The target is an immunity 63 family protein from unclassified Bartonella.

Target sequence: MVEVKDKIAKIRDAVNVILIAHNLPKLYYDTVPEAPQGDGTPYLAYAGDVFTILYEERGKECGRIENLSFDEVIRFYIFESVIQFGRDYEQNNRQDGSCHSRWNWMKPTIEVMAQVSEDYGKYAYDHYIRFLRHSRLTKDEVANSWFDIPQVLLRH

Starting minibinder: MKLTYENVKKLSYDDLKDLYIDVRKNEHLYAGINYDVSDEVFSLYKAEKHGDKELTEKLKKKVR

In silico complex, binder last:
Amino acid sequence: MVEVKDKIAKIRDAVNVILIAHNLPKLYYDTVPEAPQGDGTPYLAYAGDVFTILYEERGKECGRIENLSFDEVIRFYIFESVIQFGRDYEQNNRQDGSCHSRWNWMKPTIEVMAQVSEDYGKYAYDHYIRFLRHSRLTKDEVANSWFDIPQVLLRH
Amino acid sequence: MKLTYENVKKLSYDDLKDLYIDVRKNEHLYAGINYDVSDEVFSLYKAEKHGDKELTEKLKKKVR
Repeated sequence: MVEVKDKIAKIRDAVNVILIAHNLPKLYYDTVPEAPQGDGTPYLAYAGDVFTILYEERGKECGRIENLSFDEVIRFYIFESVIQFGRDYEQNNRQDGSCHSRWNWMKPTIEVMAQVSEDYGKYAYDHYIRFLRHSRLTKDEVANSWFDIPQVLLRH
Repeated sequence: MKLTYENVKKLSYDDLKDLYIDVRKNEHLYAGINYDVSDEVFSLYKAEKHGDKELTEKLKKKVR
């Protein structure tokens, strides 16, 4: 129990060091939860020298990411913070007549992750490409993409 | 209830939490105008969850 708290505390410290070094806002309310929040907020468990990220909604587990290294957990929580930065950036930089495109938050999110490292940038890119496989791209999104859209996403 | 900025601001905490869970699960379906309202749900719910009264009042006063 004490060892688990120490490992999670080290995760929080490492996440905060990186966020500060890159002038990023803290994770929204600056926590790495150790217990379910009941609202799908990912919380962290540690056992057997690996980490597990867990999702729970109203007392029911709805997802998990198992067998994560220390560095993979740091990347996950940095990404959580940078996602929030990207949403805040879009919301604060809207103009009249903007298309409210998902690019307006995805682009700054990927760019900030890439400033941290090439690995973090790729992690964010791969996440959003997978995300886009589950939803139809609008004509504006296709026309205004700032990156090469994989051909599989252009097919109906 | 229609998902609008005005309706989101009127929700009880419990109703806002339920909406947040639903919006989060369906985030991949939101594009364009629906994204704006989902972002308001995220911001307002997190401010209320953590007892940030100043941010909560700021978000409720914001006109869209």

All structures and binding effects described here were computed, not measured.

## Mutant 1

The binder received lysine in place of Ile21, methionine in place of His28 and glutamate in place of Tyr35. On the target, the isoleucine had touched Asp39 and Glu57, the histidine Phe131, and the tyrosine Glu90 and Trp105. This mutant's affinity was estimated to be far below that of the starting design. No reliable pose emerged; charging two packing positions may have been costly.

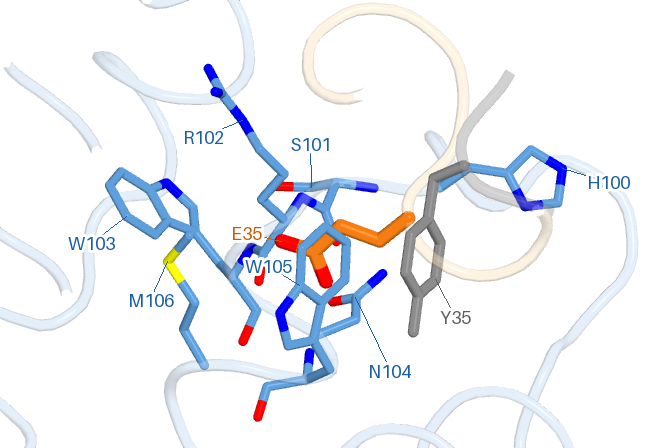
Glutamate (orange) in place of Tyr35 (gray), overlaid on the earlier pose near target Ser101, Arg102 and Trp105 (blue). In every panel, a dashed line is a polar contact in that particular model; some don't hold up in repeat predictions, and the text doesn't count them.

## Mutant 2

Asparagine went in place of binder Asp39, which had formed a salt bridge with target Arg87. The substitution improved predicted affinity, making this the current lead. The asparagine hydrogen-bonded to target Arg87, Glu90 and Gln91 and packed against Trp105. A neutral amide probably suited this mixed-charge patch better than an acid.

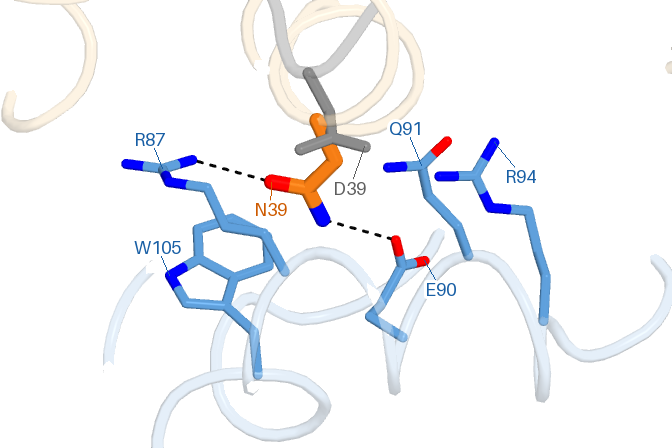
Asparagine in place of binder Asp39, with target Arg87, Glu90 and Gln91.

## Mutant 3

Proline went in place of His28, leucine in place of Glu40 and threonine in place of Ser43. Their target partners had been, respectively, Phe131 and Ser135; Gln91 and Arg94; and Gln84, Asp88 and Gln91. With these substitutions, modelled affinity rose, and all three were kept. Pro28 lay against target Phe131 and His134, Thr43 still bonded to target Gln84 and Asp88, and Leu40 made little contact. Proline's fit against aromatic rings may have helped, though it was not tested alone.

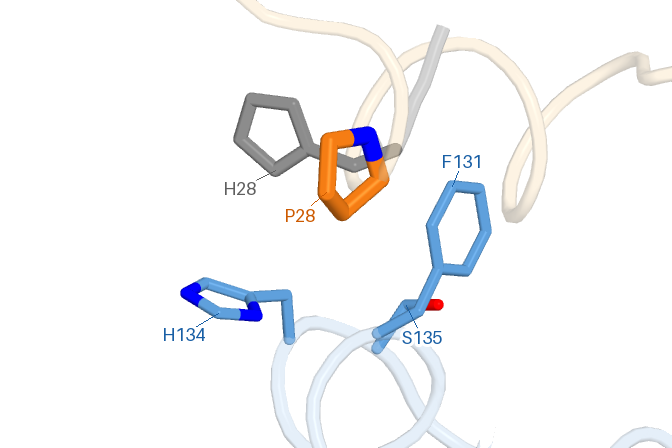
Proline in place of His28, with target Phe131, His134 and Ser135.

## Mutant 4

Histidine in place of Pro28 and asparagine in place of Thr43 revisited those ring contacts and hydrogen bonds. In the predictions, the pair seemed to hurt binding. Histidine touched the same rings, asparagine exchanged target Asp88 for Gln91, and binder Ala31 and Tyr35 lost contacts, suggesting a poorer fit nearby.

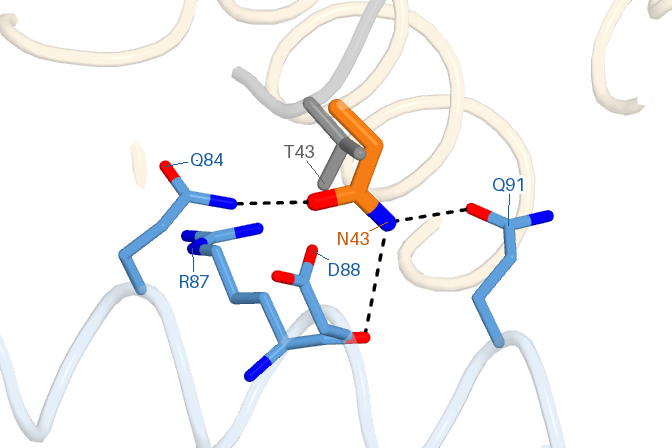
Asparagine in place of Thr43, with target Gln84, Asp88 and Gln91.

## Mutant 5

Glutamate went in place of both Ile21, which had rested on target Asp39 and Glu57, and Lys49, which had paired with target Asp30 and Asp39. Affinity was estimated to be far lower than the current lead's. The binder could not be placed confidently, plausibly because both new acids faced acidic target residues.

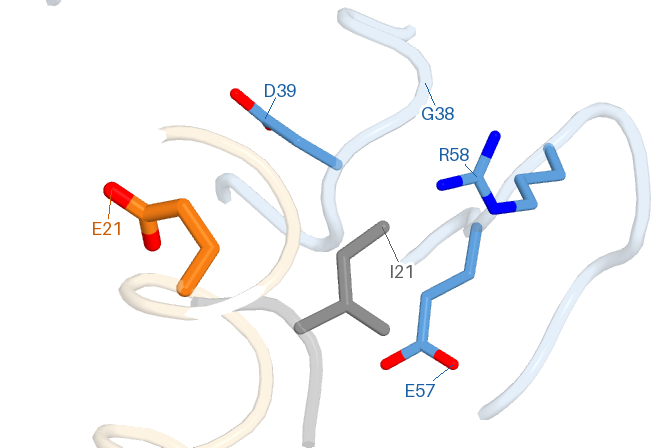
Glutamate in place of Ile21, overlaid on the earlier pose near target Asp39 and Glu57.

## Mutant 6

Proline went in place of Leu40, which had grazed target Gln91, and tryptophan in place of Tyr45, which had hydrogen-bonded to target Asp39. The pair greatly weakened predicted affinity and left the pose uncertain. Proline may have disrupted the binder's third helix, and tryptophan lacks tyrosine's hydroxyl.

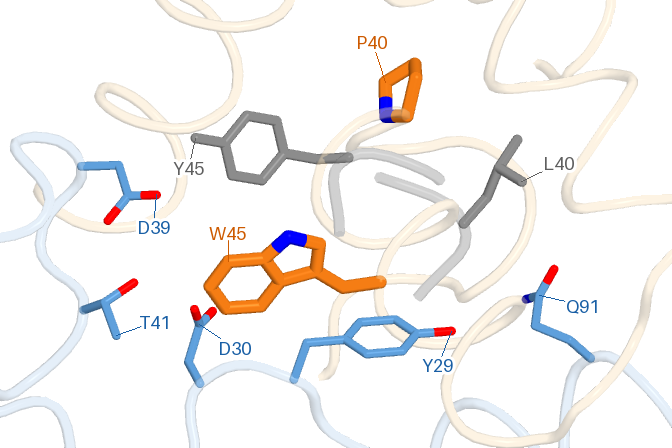
Tryptophan in place of Tyr45 and proline in place of Leu40, overlaid on the earlier pose near target Asp39 and Gln91.

## Mutant 7

Tryptophan went in place of Tyr5 and phenylalanine in place of Tyr45. The tyrosines had hydrogen-bonded to target Gln91 and Asp39, respectively. With the binder so modified, computed affinity fell sharply, and no dependable pose was found. Suspicion again fell on the Tyr45 hydroxyl, although neither mutant removed it alone.

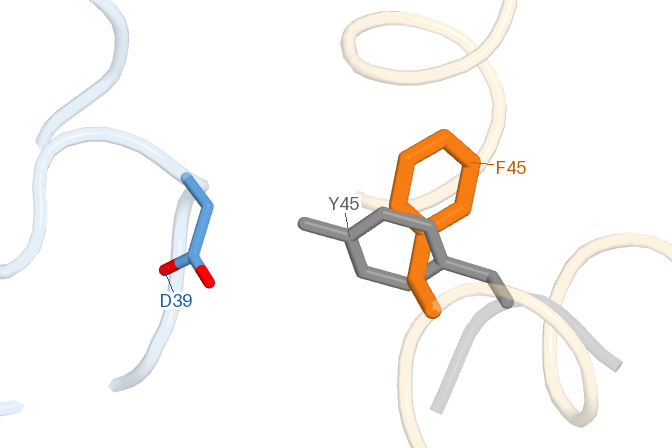
Phenylalanine in place of Tyr45, with target Asp39.

## Mutant 8

Methionine went in place of Tyr35, tyrosine in place of Asn39 and threonine in place of His50. On the target, the originals had touched, respectively, a broad patch around Trp105; Arg87, Glu90 and Gln91; and Tyr29 and Asp30. The combination appeared to hurt predicted binding. The pose shifted, and all three positions lost their hydrogen bonds, perhaps explaining the decline.

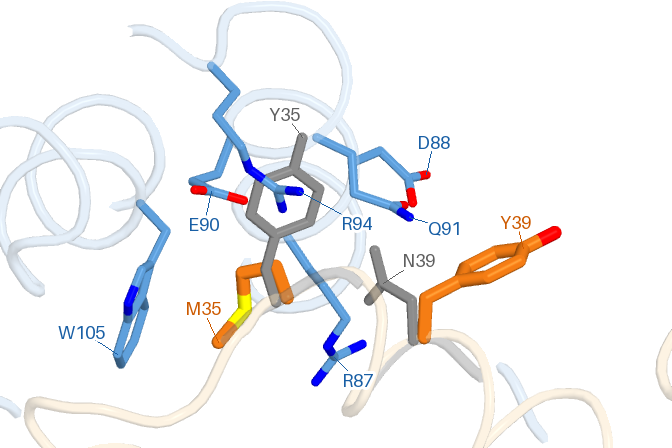
Methionine in place of Tyr35 and tyrosine in place of Asn39, near target Glu90 and Trp105, with the old binder overlaid on the new pose.

## Mutant 9

Isoleucine went in place of Leu29, which had touched target His134, and valine in place of Tyr35, on the target's Trp105 patch. Estimated affinity exceeded the current lead's, and both were carried forward. Ile29 only brushed its partner, while Val35 packed against target Ser101, Arg102 and Trp105. Binder Glu27 now also reached that tryptophan, so the compact valine may have allowed a closer fit.

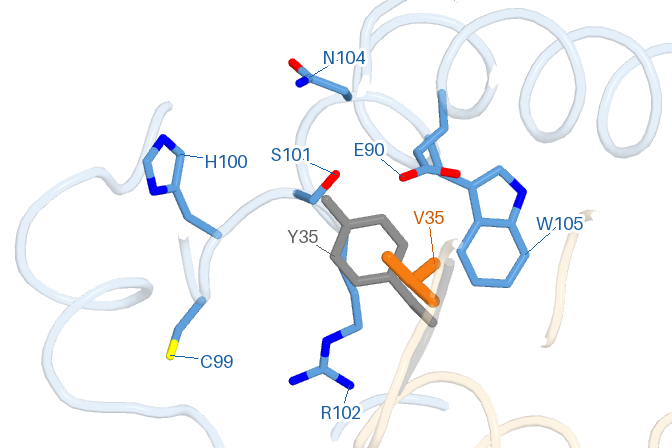
Valine in place of Tyr35, with target Ser101, Arg102 and Trp105.

## Mutant 10

Isoleucine went in place of Lys49, the salt-bridge partner of target Asp30 and Asp39. This single substitution severely weakened predicted affinity. Isoleucine found no lasting contact, and a new bridge from binder Lys46 to target Asp30 evidently could not compensate. This acidic loop probably needed the positive charge at binder position 49.

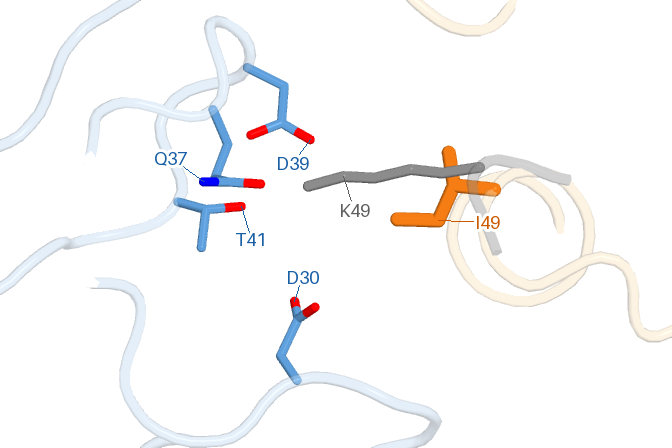
Isoleucine in place of Lys49, with target Asp30 and Asp39.

## Mutant 11

Methionine went in place of Glu27 and leucine in place of Phe42. Both originals had contacted target Arg87, and the glutamate also target Trp105 and Phe131. Through these changes, modelled affinity dropped steeply. Leucine still touched the arginine but methionine disengaged, making the loss of Glu27's salt bridge and packing the likelier cause.

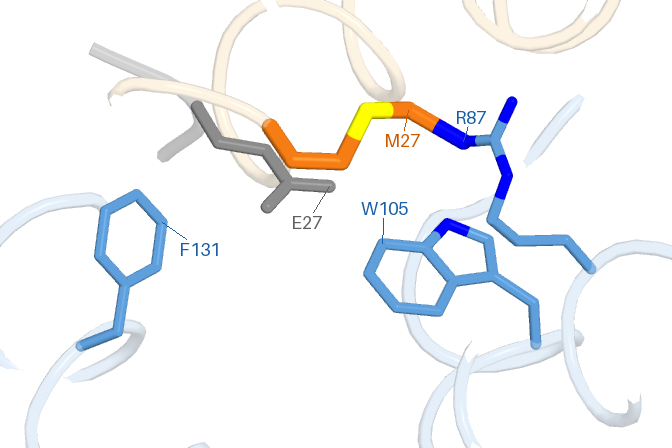
Methionine in place of Glu27, with target Arg87, Trp105 and Phe131.

## Mutant 12

Glutamate went in place of Asp15, which had no persistent target contact. The substitution looked about neutral for predicted binding and was not kept. Glutamate likewise stayed clear of the target, presumably changing little.

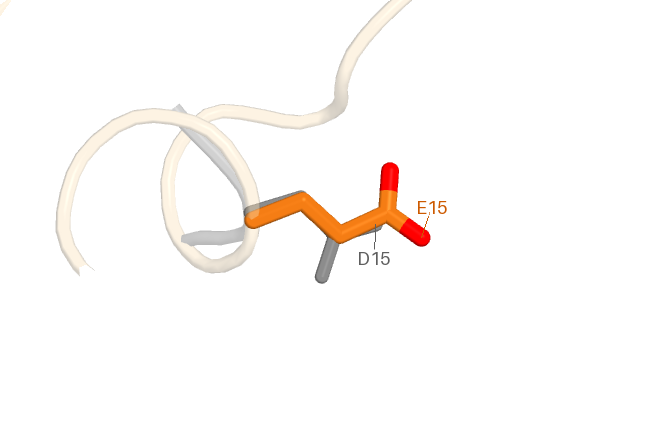
Glutamate in place of Asp15, with no target residue nearby.

## Mutant 13

Asparagine went in place of Tyr20, lysine in place of Glu27 and glutamate in place of Asp36. Their main target partners had been Asp39, Arg87 and Arg94, respectively. Affinity was estimated to be far below the current lead's. All three contacts vanished, and only Glu36 still touched the target, at Gln91. Repulsion between Lys27 and target Arg87 probably contributed.

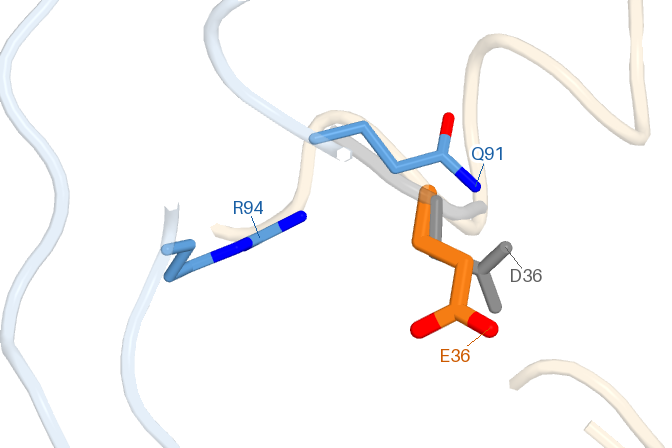
Glutamate in place of Asp36, near target Gln91 and Arg94, with the old binder overlaid on the new pose.

## Mutant 14

Methionine went in place of Ile21, tyrosine in place of Glu27 and valine in place of Ala47. Their target contacts had included, respectively, Asp39 and Glu57; Arg87; and, faintly, Tyr29. The set greatly reduced expected affinity. Without a trustworthy pose the cause remained unclear, though losing Glu27's charge was again a candidate.

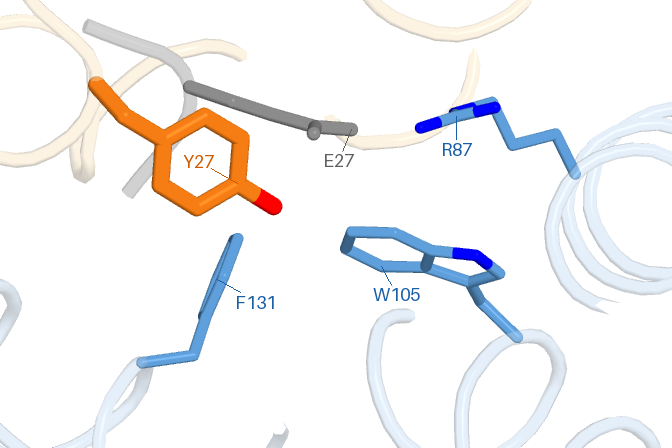
Tyrosine in place of Glu27, overlaid on the earlier pose near target Arg87, Trp105 and Phe131.

## Mutant 15

Arginine went in place of Tyr5, valine in place of Arg24 and glutamate in place of His50. On the target, the tyrosine had skimmed Gln91, the old arginine had engaged Tyr55 and the Gly40 backbone, and the histidine Tyr29 and Asp30. With these substitutions, computed affinity fell. Arg5 bonded to target Gln91 but approached the like-charged Arg94, Val24 merely grazed target Arg87, and Glu50 lay against target Tyr28 and Tyr29. Lost hydrogen bonds may have outweighed the gains.

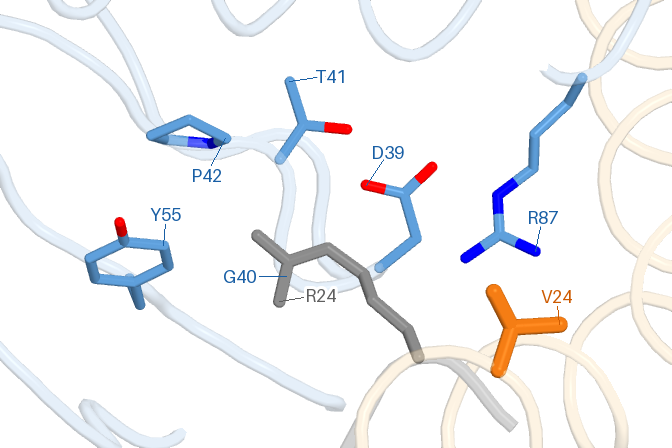
Valine in place of Arg24, with target Gly40, Tyr55 and Arg87.

## Mutant 16

Glutamate went in place of Asp36, which had paired with target Arg94 near Glu90, and methionine in place of Glu48, which had no stable target partner. The pair seemed to help predicted binding, and both were kept. Glu36 retained the salt bridge and Met48 stayed off the interface, so the contacts did not explain the gain.

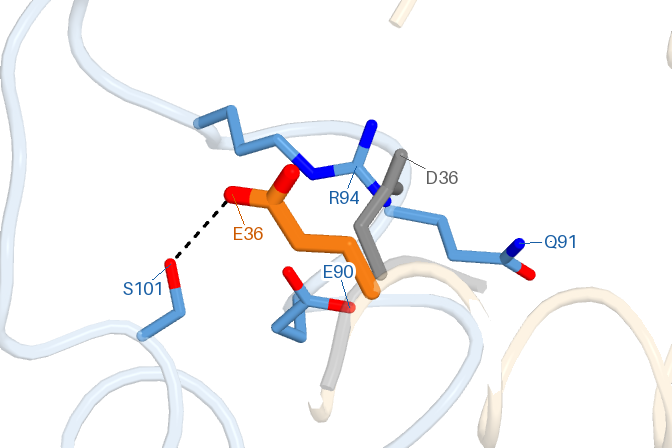
Glutamate in place of Asp36, with target Glu90, Gln91 and Arg94.

## The resulting design

Mutant 16 was the best overall, with a confidently modelled interface and far better predicted binding than the starting design.

Final sequence: MKLTYENVKKLSYDDLKDLYIDVRKNEPIYAGINVEVSNLVFTLYKAMKHGDKELTEKLKKKVR

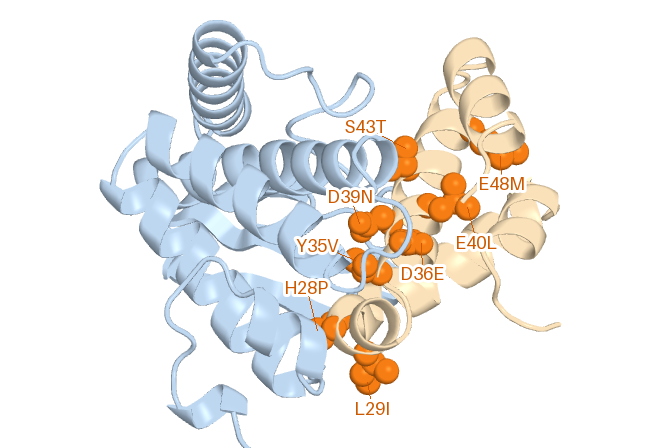
The final complex, with the target pale blue, the binder pale orange and substituted side chains as orange spheres.

Around the target's acidic Asp39 loop, the predictions favored positive Lys49, the best-isolated requirement, alongside hydrogen-bond donors Tyr45 and Arg24 and hydrophobic Ile21. Along the target helix bearing Arg87, they favored acidic Glu27 and neutral, polar Asn39 and Thr43, with Glu36 reaching target Arg94. Against target Trp105 and Phe131, they favored compact, nonpolar Val35 and Pro28.

The predictions disfavored removing the binder's charge at position 49 or 27, adding charge at 21, losing the hydroxyl at 45 and placing proline at 40. Apart from Asn39 and Lys49, these preferences were inferred from combined substitutions and remain less certain.